The target is TsaE from the Bacteroidota/Chlorobiota group, a bacterial protein needed to make the tRNA modification threonylcarbamoyladenosine. The site combines helical surface with a strand region and neighboring loops, mixing hydrophobic and acidic side chains. The binder is an antibody Fv. None of these designs has been made or assayed, so structures and binding effects alike are predictions.

Target sequence: MKIKIDSLDNIHAAAKQFVDNMGTSKVFAFYGKMGAGKTTFIKAICEVFGVDDVITSPTFAIVNEYTAASGTPIYHFDFYRIKKIEEVYDMGYEDYFYSNNLCFLEWPELIENLLPGDAVRVTIREEEDGTRTVETV

Starting design: VH: EVQLVQSGAEVKKPGSSVKVSCKASGYSFRRSTISWVRQAPGQGLEWMGVIVIIAGYTNYAQKFQGRVTITADESTSTAYMELSSLRSEDTAVYYCARRIRIKGQWPTYWGQGTLVTVSS VL: NFMLTQPHSVSESPGKTVTISCTRSSGSIGDRNVQWYQQRPGSAPTTVIYEGTKRPSGVPDRFSGSIDSSSNSASLTISGLKTEDEADYYCQSYQNFLLFAVFGGGTKLTVL

Backbone model:
């Protein structure tokens, strides 16, 4: 799947395209440089599900829980500040990754070996013209 | 106080279209979802579709795909449901239902209903 | 796709307790994915339970909702039955995060 984000004005259309192509997958690992638009795109995806929480990256809390309009949880992770893998074990990550609820992960590089086998890897990059490209492996 | 006020009853001929309005008050209209549900005489509730207003996202029941269009006008806090190619089987009371987040919870509020009668 | 199955009718005397079941045919019913609506004759539905167990403001505490994951079902319990509780009751769940709603067939409650 490859999705182009031309501007913030079409971000919900891009998010809808992403959602329409998610299939049955639940864990999505987002890769990209700081400022590439990971949190902004995750916010747009959550808004398609009717989330109206204040959506910010959970850099110090590691995980935020949002409630979709369906009443079900969505989990948003930021592993940027993780220094040791033990911190991820201590938070009980398995209760989230195997919950059958949506998990959106920022900065997953340290925890690659902990990703479920069916986790989807997503890259976001800024192009030279300022647009963004979202691509799944 | 959350209120949903729908447009009045309509009598339509087969093959025509109907557009029902649903004006919402209380809390932010933009932060809600609006579903449309109909009820034929003596029957249960049947979901038709939804709009997630902040995202501009719509989703329709397969039965109505291609005949139903759900829209919202944020400037008037009003949602609309348009059903085309009407048949006698479309005779029903049409309800809007709003979900809005209040104190971390998602209660559902209902409009009063709009009777649409399709007859020759 | 799944179905929500409710008993067609239930009846009970004033002051007693009634429980209306709602069983999901496939996939987990979930703890927060069930709404209950009351519809009196000639009236619009109103919400009596949302997110499995929660009551909207103004709904009496004699209305309670519960989830039983082992039977994949939800229940609406009405204690201290009053004649004004006579109505049709519908359970509803979402099929997915995209807000595809599924309604049960409804249960007619008669208070005798």
């Amino acid at each position: 799947m490859k999705i182009k984000i031309d501007s913030l004005d079409n971000i919900h259309a891009a998010a809808k395209q992403f959602v329409d192509n998610m299939g049955t997958s639940k864990v999505f690992a987002f890769y990209g440089k700081m400022g590439a638009g990971k949190t902004t795109f995750i916010k747009a995806i959550c808004e398609v599900f009717g989330v109206d929480d204040v959506i910010t990256s959970p850099t110090f809390a590691i995980v935020n829980e949002y409630t979709a309009a369906s009443g079900t949880p969505i989990y948003h992770f930021d592993f940027y500040r993780i220094k040791k893998i033990e911190e991820v074990y201590d938070m009980g990550y398995e209760d989230y990754f195997y919950s059958n609820n949506l998990c959106f992960l920022e900065w997953p590089e340290l925890i690659e070996n902990l990703l479920p086998g069916d986790a989807v890897r997503v890259t976001i990059r800024e192009e030279e013209d300022g647009t963004r490209t979202v691509e799944t492996v | 106080e959350v209120q949903l006020v729908q447009s009045g009853a309509e009598v339509k001929k087969p093959g025509s279209s109907v557009k029902v309005s649903c004006k919402a008050s209380g809390y932010s209209f933009r932060r809600s979802t609006i579903s449309w549900v109909r009820q034929a005489p003596g029957q249960g509730l049947e979901w038709m579709g939804v709009i997630v207003i902040i995202a501009g996202y719509t989703n329709y029941a397969q039965k109505f795909q291609g005949r139903v269009t759900i829209t919202a006008d944020e400037s008037t806090s009003t949602a609309y449901m348009e059903l085309s190619s009407l048949r006698s089987e479309d005779t029903a009371v049409y309800y809007c239902a709003r979900r809005i987040r209040i104190k971390g919870q998602w209660p559902t509020y209902w409009g009063q209903g709009t009777l649409v009668t399709v007859s020759s | 796709n799944f179905m929500l199955t409710q008993p067609h009718s239930v009846s009970e005397s004033p002051g007693k307790t009634v429980t209306i079941s709602c069983t999901r045919s496939s996939g987990s019913i979930g703890d927060r994915n069930v709404q209950w609506y009351q519809q009196r004759p000639g009236s619009a539905p109103t919400t009596v339970i949302y997110e499995g167990t929660k009551r909207p403001s103004g709904v009496p505490d004699r209305f309670s909702g519960s989830i039983d994951s082992s039977s994949n079902s939800a229940s609406l319990t009405i204690s201290g039955l009053k004649t004004e509780d006579e109505a049709d009751y519908y359970c509803q769940s979402y099929q997915n995060f995209l807000l595809f709603a599924v309604f049960g067939g409804g249960t007619k409650l008669t208070v005798l």

Numbering runs sequentially along each chain, not by an antibody scheme. Binder residues carry HC or LC, for heavy or light chain; unprefixed residues are the target's. Each variant is built on and compared with the best design so far, the incumbent.

The first variant combines LC R32K and LC L99P. The arginine, in CDR-L1, forms a salt bridge with E65, and the leucine, in CDR-L3, rests on A69 and S70. The result is a large predicted loss. No reliable complex emerges, so any explanation is tentative: lysine may not reproduce arginine's reach, or proline may distort the loop.

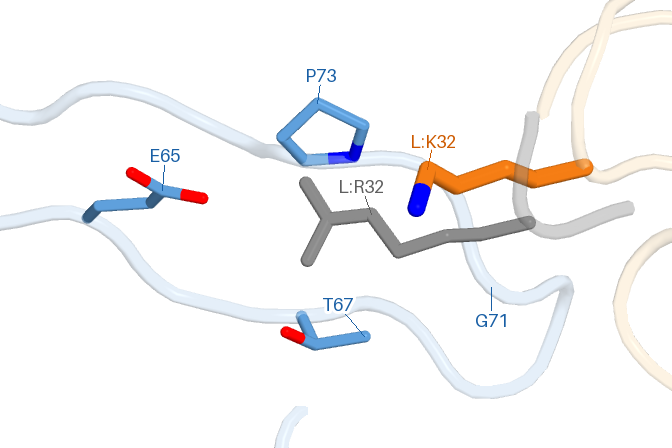
LC R32K near E65, T67, G71 and P73, with the old side chain gray, the new one orange and target residues blue. The close-ups each come from a single predicted structure, whose polar contacts are dashed; the text goes by what most predictions agree on, which may be fewer bonds.

Next come HC R31N and HC I54Y. In CDR-H1 the arginine lies against D52, pairing with its charge and hydrogen bonding to its backbone; in CDR-H2 the isoleucine touches E47. This variant ranks far worse, and the model cannot place it with confidence. Lost charge or crowding by tyrosine could be responsible.

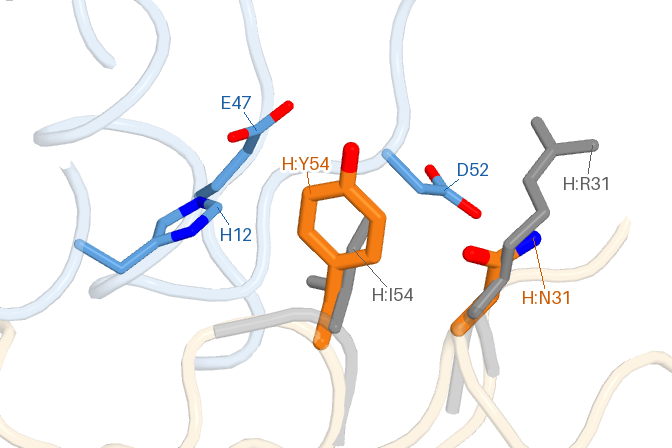
HC I54Y and HC R31N with H12, E47 and D52.

HC R31Y replaces the same partner of D52, while LC Y94L replaces a CDR-L3 ring lying against S70. The calculation strongly disfavors the pair. Without a trustworthy pose, there are no contacts to show which change matters.

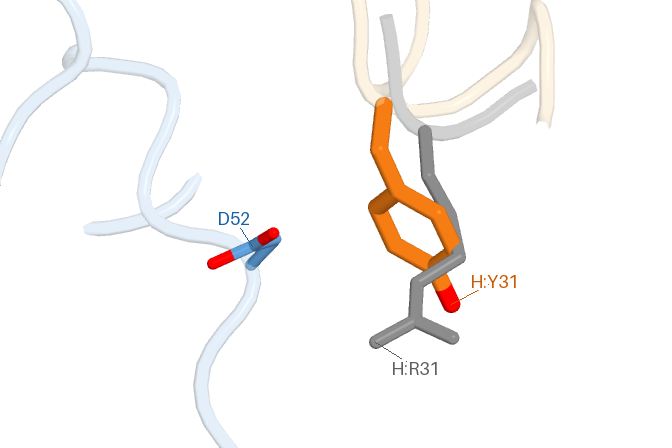
HC R31Y beside D52.

HC Y57R alters a CDR-H2 tyrosine that leans on K16 and V48, and LC Y94G removes the side chain touching S70. By the model, this variant is much less likely to bind, and its placement is uncertain. Arginine may be unwelcome beside the positive K16, and glycine may loosen CDR-L3.

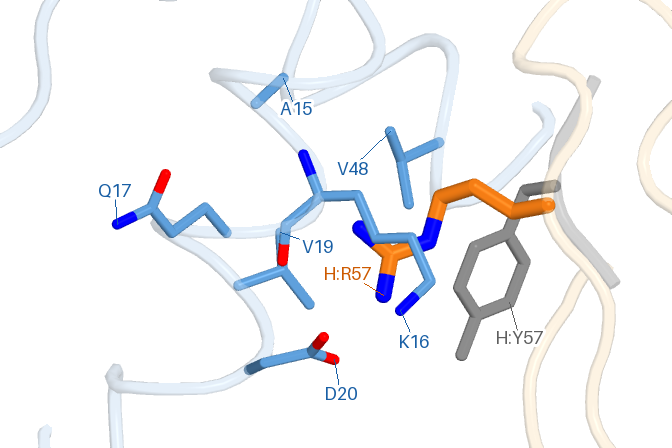
HC Y57R, laid onto the incumbent's pose, among A15, K16, Q17, V19, D20 and V48.

LC N96R and LC F97N change neighbors in CDR-L3. The asparagine only grazes S70, whereas the phenylalanine nestles among F49, A68, T72, I74 and L102. The ranking is essentially unchanged, and the incumbent stays. LC R96 finds no lasting partner, LC N97 keeps only F49, LC L99 leaves A69 and S70, and HC W106 leaves D52. The contacts do not explain why shedding so much packing costs so little.

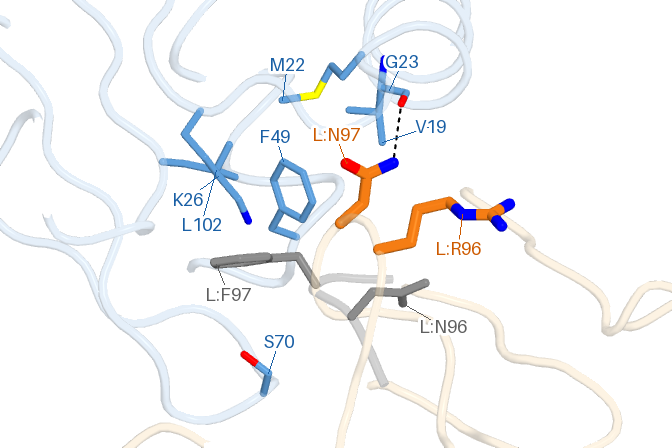
LC F97N and LC N96R with V19, M22, G23, K26, F49, S70 and L102.

In the same loop, LC Y94L and LC L99F replace the tyrosine on S70 and the leucine on A69 and S70. Binding is predicted to be much weaker, with no dependable pose. Every variant altering LC Y94 has fared badly, suggesting that its ring supports the loop, though it has never changed alone.

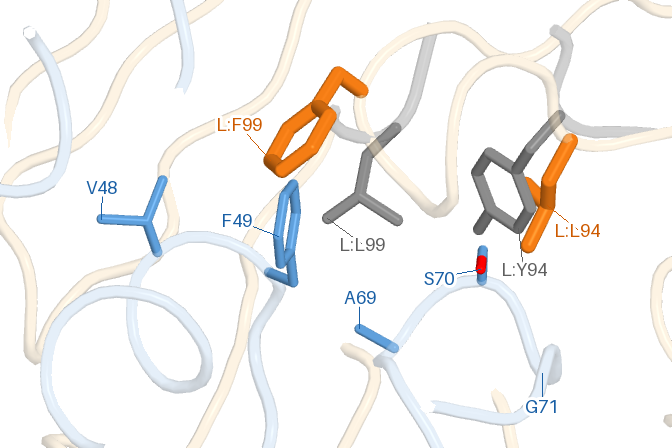
LC L99F and LC Y94L, laid onto the incumbent's pose, near V48, F49, A69, S70 and G71.

HC R31Y now appears with HC W106M. The arginine pairs with D52; the CDR-H3 tryptophan covers G50, D52, A68 and A69 and hydrogen bonds to the backbone of T67 and A68. The calculation has no real preference, so neither change is kept. Tyrosine still lies against D52, while methionine merely brushes T67 and A68. Apparently neither original residue is indispensable, which casts suspicion on LC Y94L in the earlier pairing with HC R31Y.

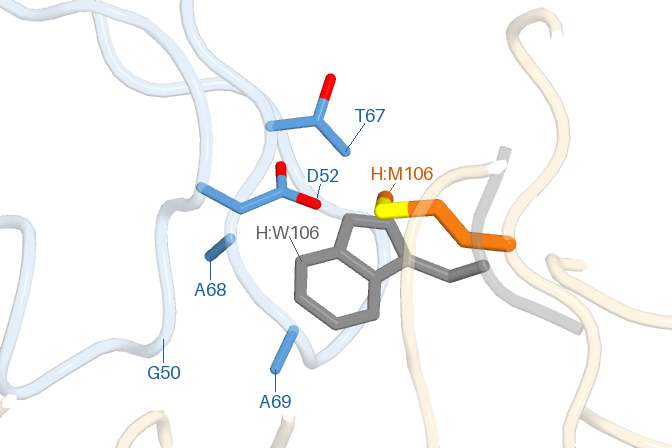
HC W106M with G50, D52, T67, A68 and A69.

Another variant makes that same tryptophan change, HC W106M, alongside HC A55Y, where a CDR-H2 alanine sits against H12 and V48. It ranks far worse and has no convincing docked arrangement. Since methionine was tolerated in the preceding variant, the likelier cause is a tyrosine too large for the alanine's space.

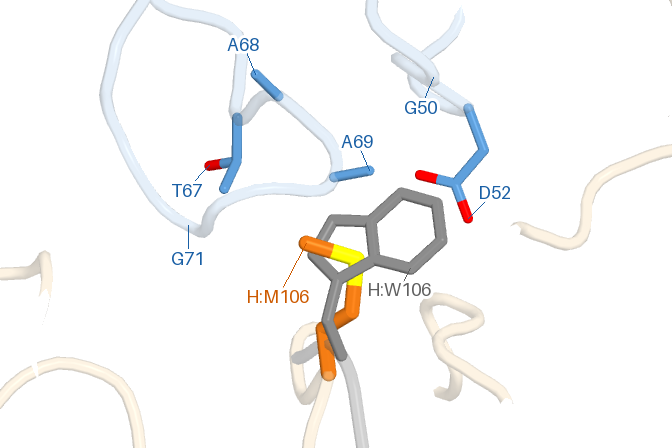
HC W106M near G50, D52, T67, A68, A69 and G71.

HC W106Q and LC F97Y change the tryptophan spanning G50, D52 and T67 to A69, and the phenylalanine in the hydrophobic patch around F49. The predicted gain is large, and this becomes the incumbent. LC Y97 retains the ring's packing, adds P73, and hydrogen bonds to the backbone of P73 and L102. HC Q106 keeps only a bond to the A68 backbone, and the HC G56 backbone now bonds to K16. The new hydroxyl plausibly anchors the ring by satisfying backbone groups at the patch's edge, although glutamine may contribute too.

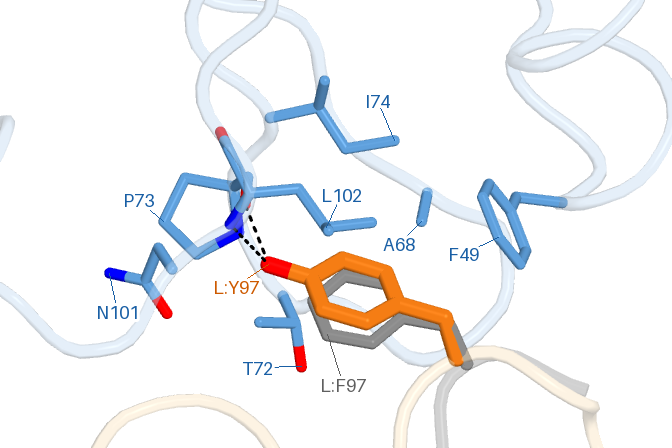
LC F97Y among F49, A68, T72, P73, I74, N101 and L102.

On that background come HC G56Y, at the glycine whose backbone bonds to K16, and LC L98R, at a leucine that skims V19 and F49. The variant is predicted to bind more tightly, and both changes carry forward. LC R98 lies along V19 and forms a salt bridge with D20, while HC Y56 simply preserves the backbone bond. The HC A55 backbone also reaches K16, and LC R32 settles against G71. Arginine seems suited to a hydrophobic edge ending in an acid, but the two changes cannot be credited separately.

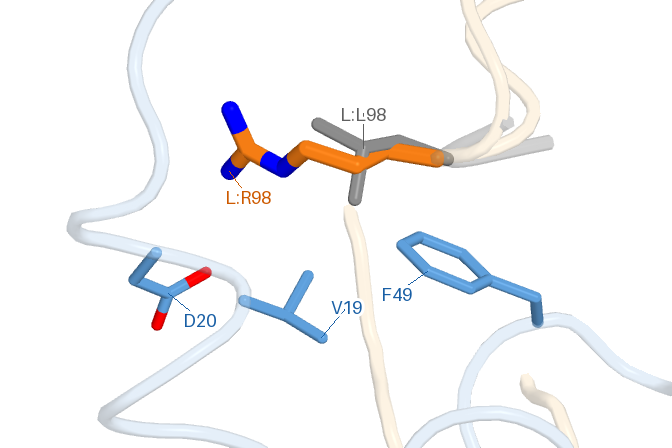
LC L98R with V19, D20 and F49.

LC R32K is then paired with the reversion LC Y97F. In the incumbent, the arginine bridges to E65 and hydrogen bonds to T67 and the G71 backbone; the tyrosine bonds to the backbone of P73 and L102. A large predicted loss follows. Lysine scarcely reaches E65, S70 and G71, and phenylalanine keeps most of the packing but no hydrogen bonds. CDR-H2 also loses its bonds to K16 and the one from HC Y57 to D20. These light-chain polar contacts may together help seat the whole Fv.

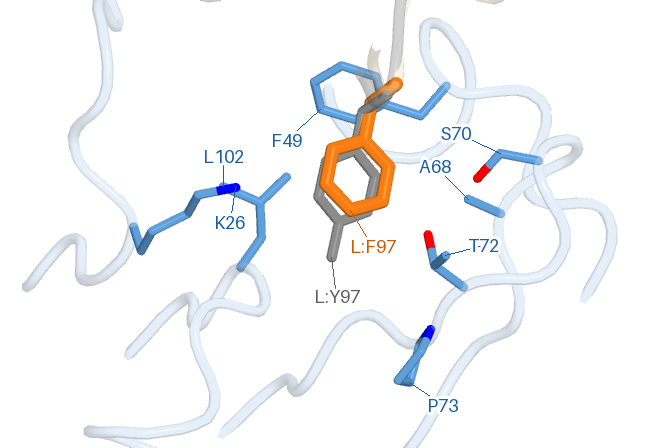
LC Y97F with K26, F49, A68, S70, T72, P73 and L102.

HC R99V removes a CDR-H3 arginine that touches A69 and bonds to its backbone, and LC R32T removes the one engaging E65, T67 and G71. This variant ranks worse. Valine makes no persistent contact, and threonine rests on S70. The backbones of LC D31 and LC N33 gain bonds to T72 and S70, and HC Q106 meets A69, but the CDR-H2 backbone bonds to K16 vanish, as does the contact of LC E51 with G71. The rearrangement seems to compensate only partly for the shorter side chains.

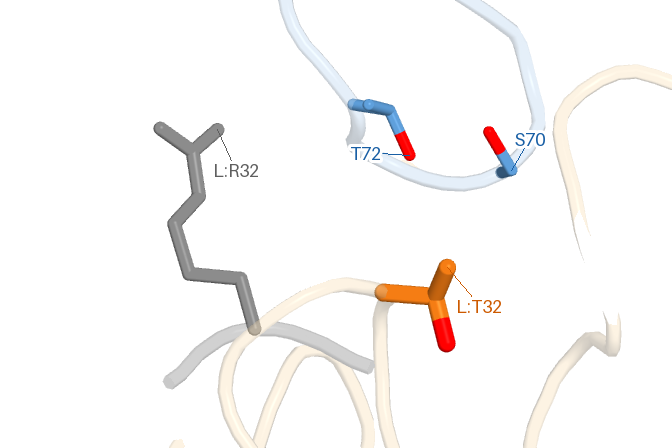
LC R32T near S70 and T72, with the incumbent laid onto the variant's pose.

LC Y97D and LC L99F replace the tyrosine in the F49 patch and the leucine on A69 and S70. The model finds binding far less likely and offers no credible complex. Burying a carboxylate in that patch is probably costly, more so than the neutral asparagine tolerated earlier, although LC L99F has also appeared in another large loss.

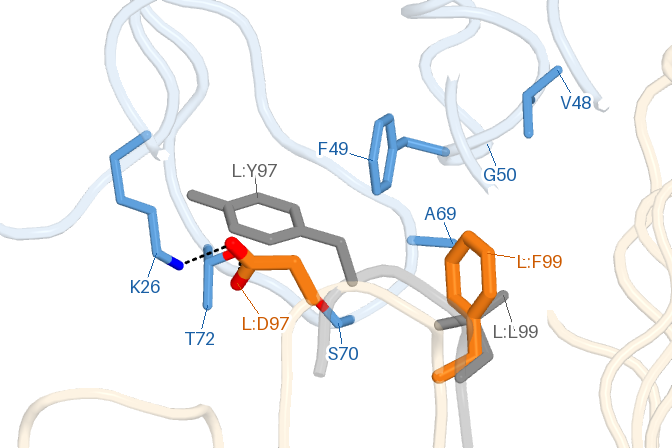
LC Y97D and LC L99F with K26, V48, F49, G50, A69, S70 and T72.

LC R32S and LC R98I replace the arginines paired with E65 and D20, respectively. The combination is strongly disfavored by the calculation. Serine just grazes T72, and isoleucine hardly meets V19 and F49. LC N33 picks up G71 as LC E51 loses it, HC R31 stops packing against D52, and HC Q106 loses its bond to A68. Removing both salt bridges is the likely cause, with each one's share unknown.

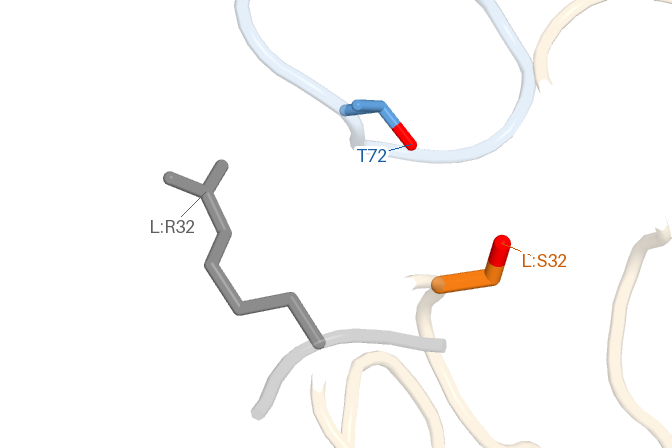
LC R32S near T72, with the incumbent laid onto the variant's pose.

The best design overall carries HC G56Y, HC W106Q, LC F97Y and LC L98R. It ranks far better than the start, and its interface is confidently predicted.

Final design: VH: EVQLVQSGAEVKKPGSSVKVSCKASGYSFRRSTISWVRQAPGQGLEWMGVIVIIAYYTNYAQKFQGRVTITADESTSTAYMELSSLRSEDTAVYYCARRIRIKGQQPTYWGQGTLVTVSS VL: NFMLTQPHSVSESPGKTVTISCTRSSGSIGDRNVQWYQQRPGSAPTTVIYEGTKRPSGVPDRFSGSIDSSSNSASLTISGLKTEDEADYYCQSYQNYRLFAVFGGGTKLTVL

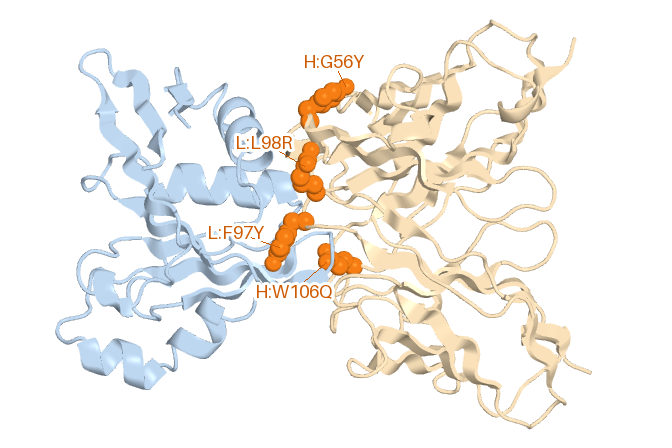
The final complex, with the target pale blue, the binder pale orange and side chains that differ from the start as orange spheres.

Against this target, the predictions favor a tyrosine at LC 97, packing into the F49 patch while bonding to the backbone of P73 and L102. Around it they favor long, positive side chains that reach acids: arginine at LC 32 for E65 and at LC 98 for D20. The preferred design also keeps HC R99 on A69, HC R31 on D52 and the untested HC R101 on D53, although HC 31 can accept tyrosine. HC 106 need not be large, since glutamine suffices to bond to A68, and HC 56 accommodates tyrosine while contacting K16 through its backbone.

Because changes always came in pairs, the cautions are inferences. The predictions favor keeping HC 55 small, HC 54 and LC 99 aliphatic, and HC 57 and LC 94 aromatic. They argue against an acid at LC 97, proline or phenylalanine at LC 99, and any shortening of LC R32, even to a lysine that preserves its charge.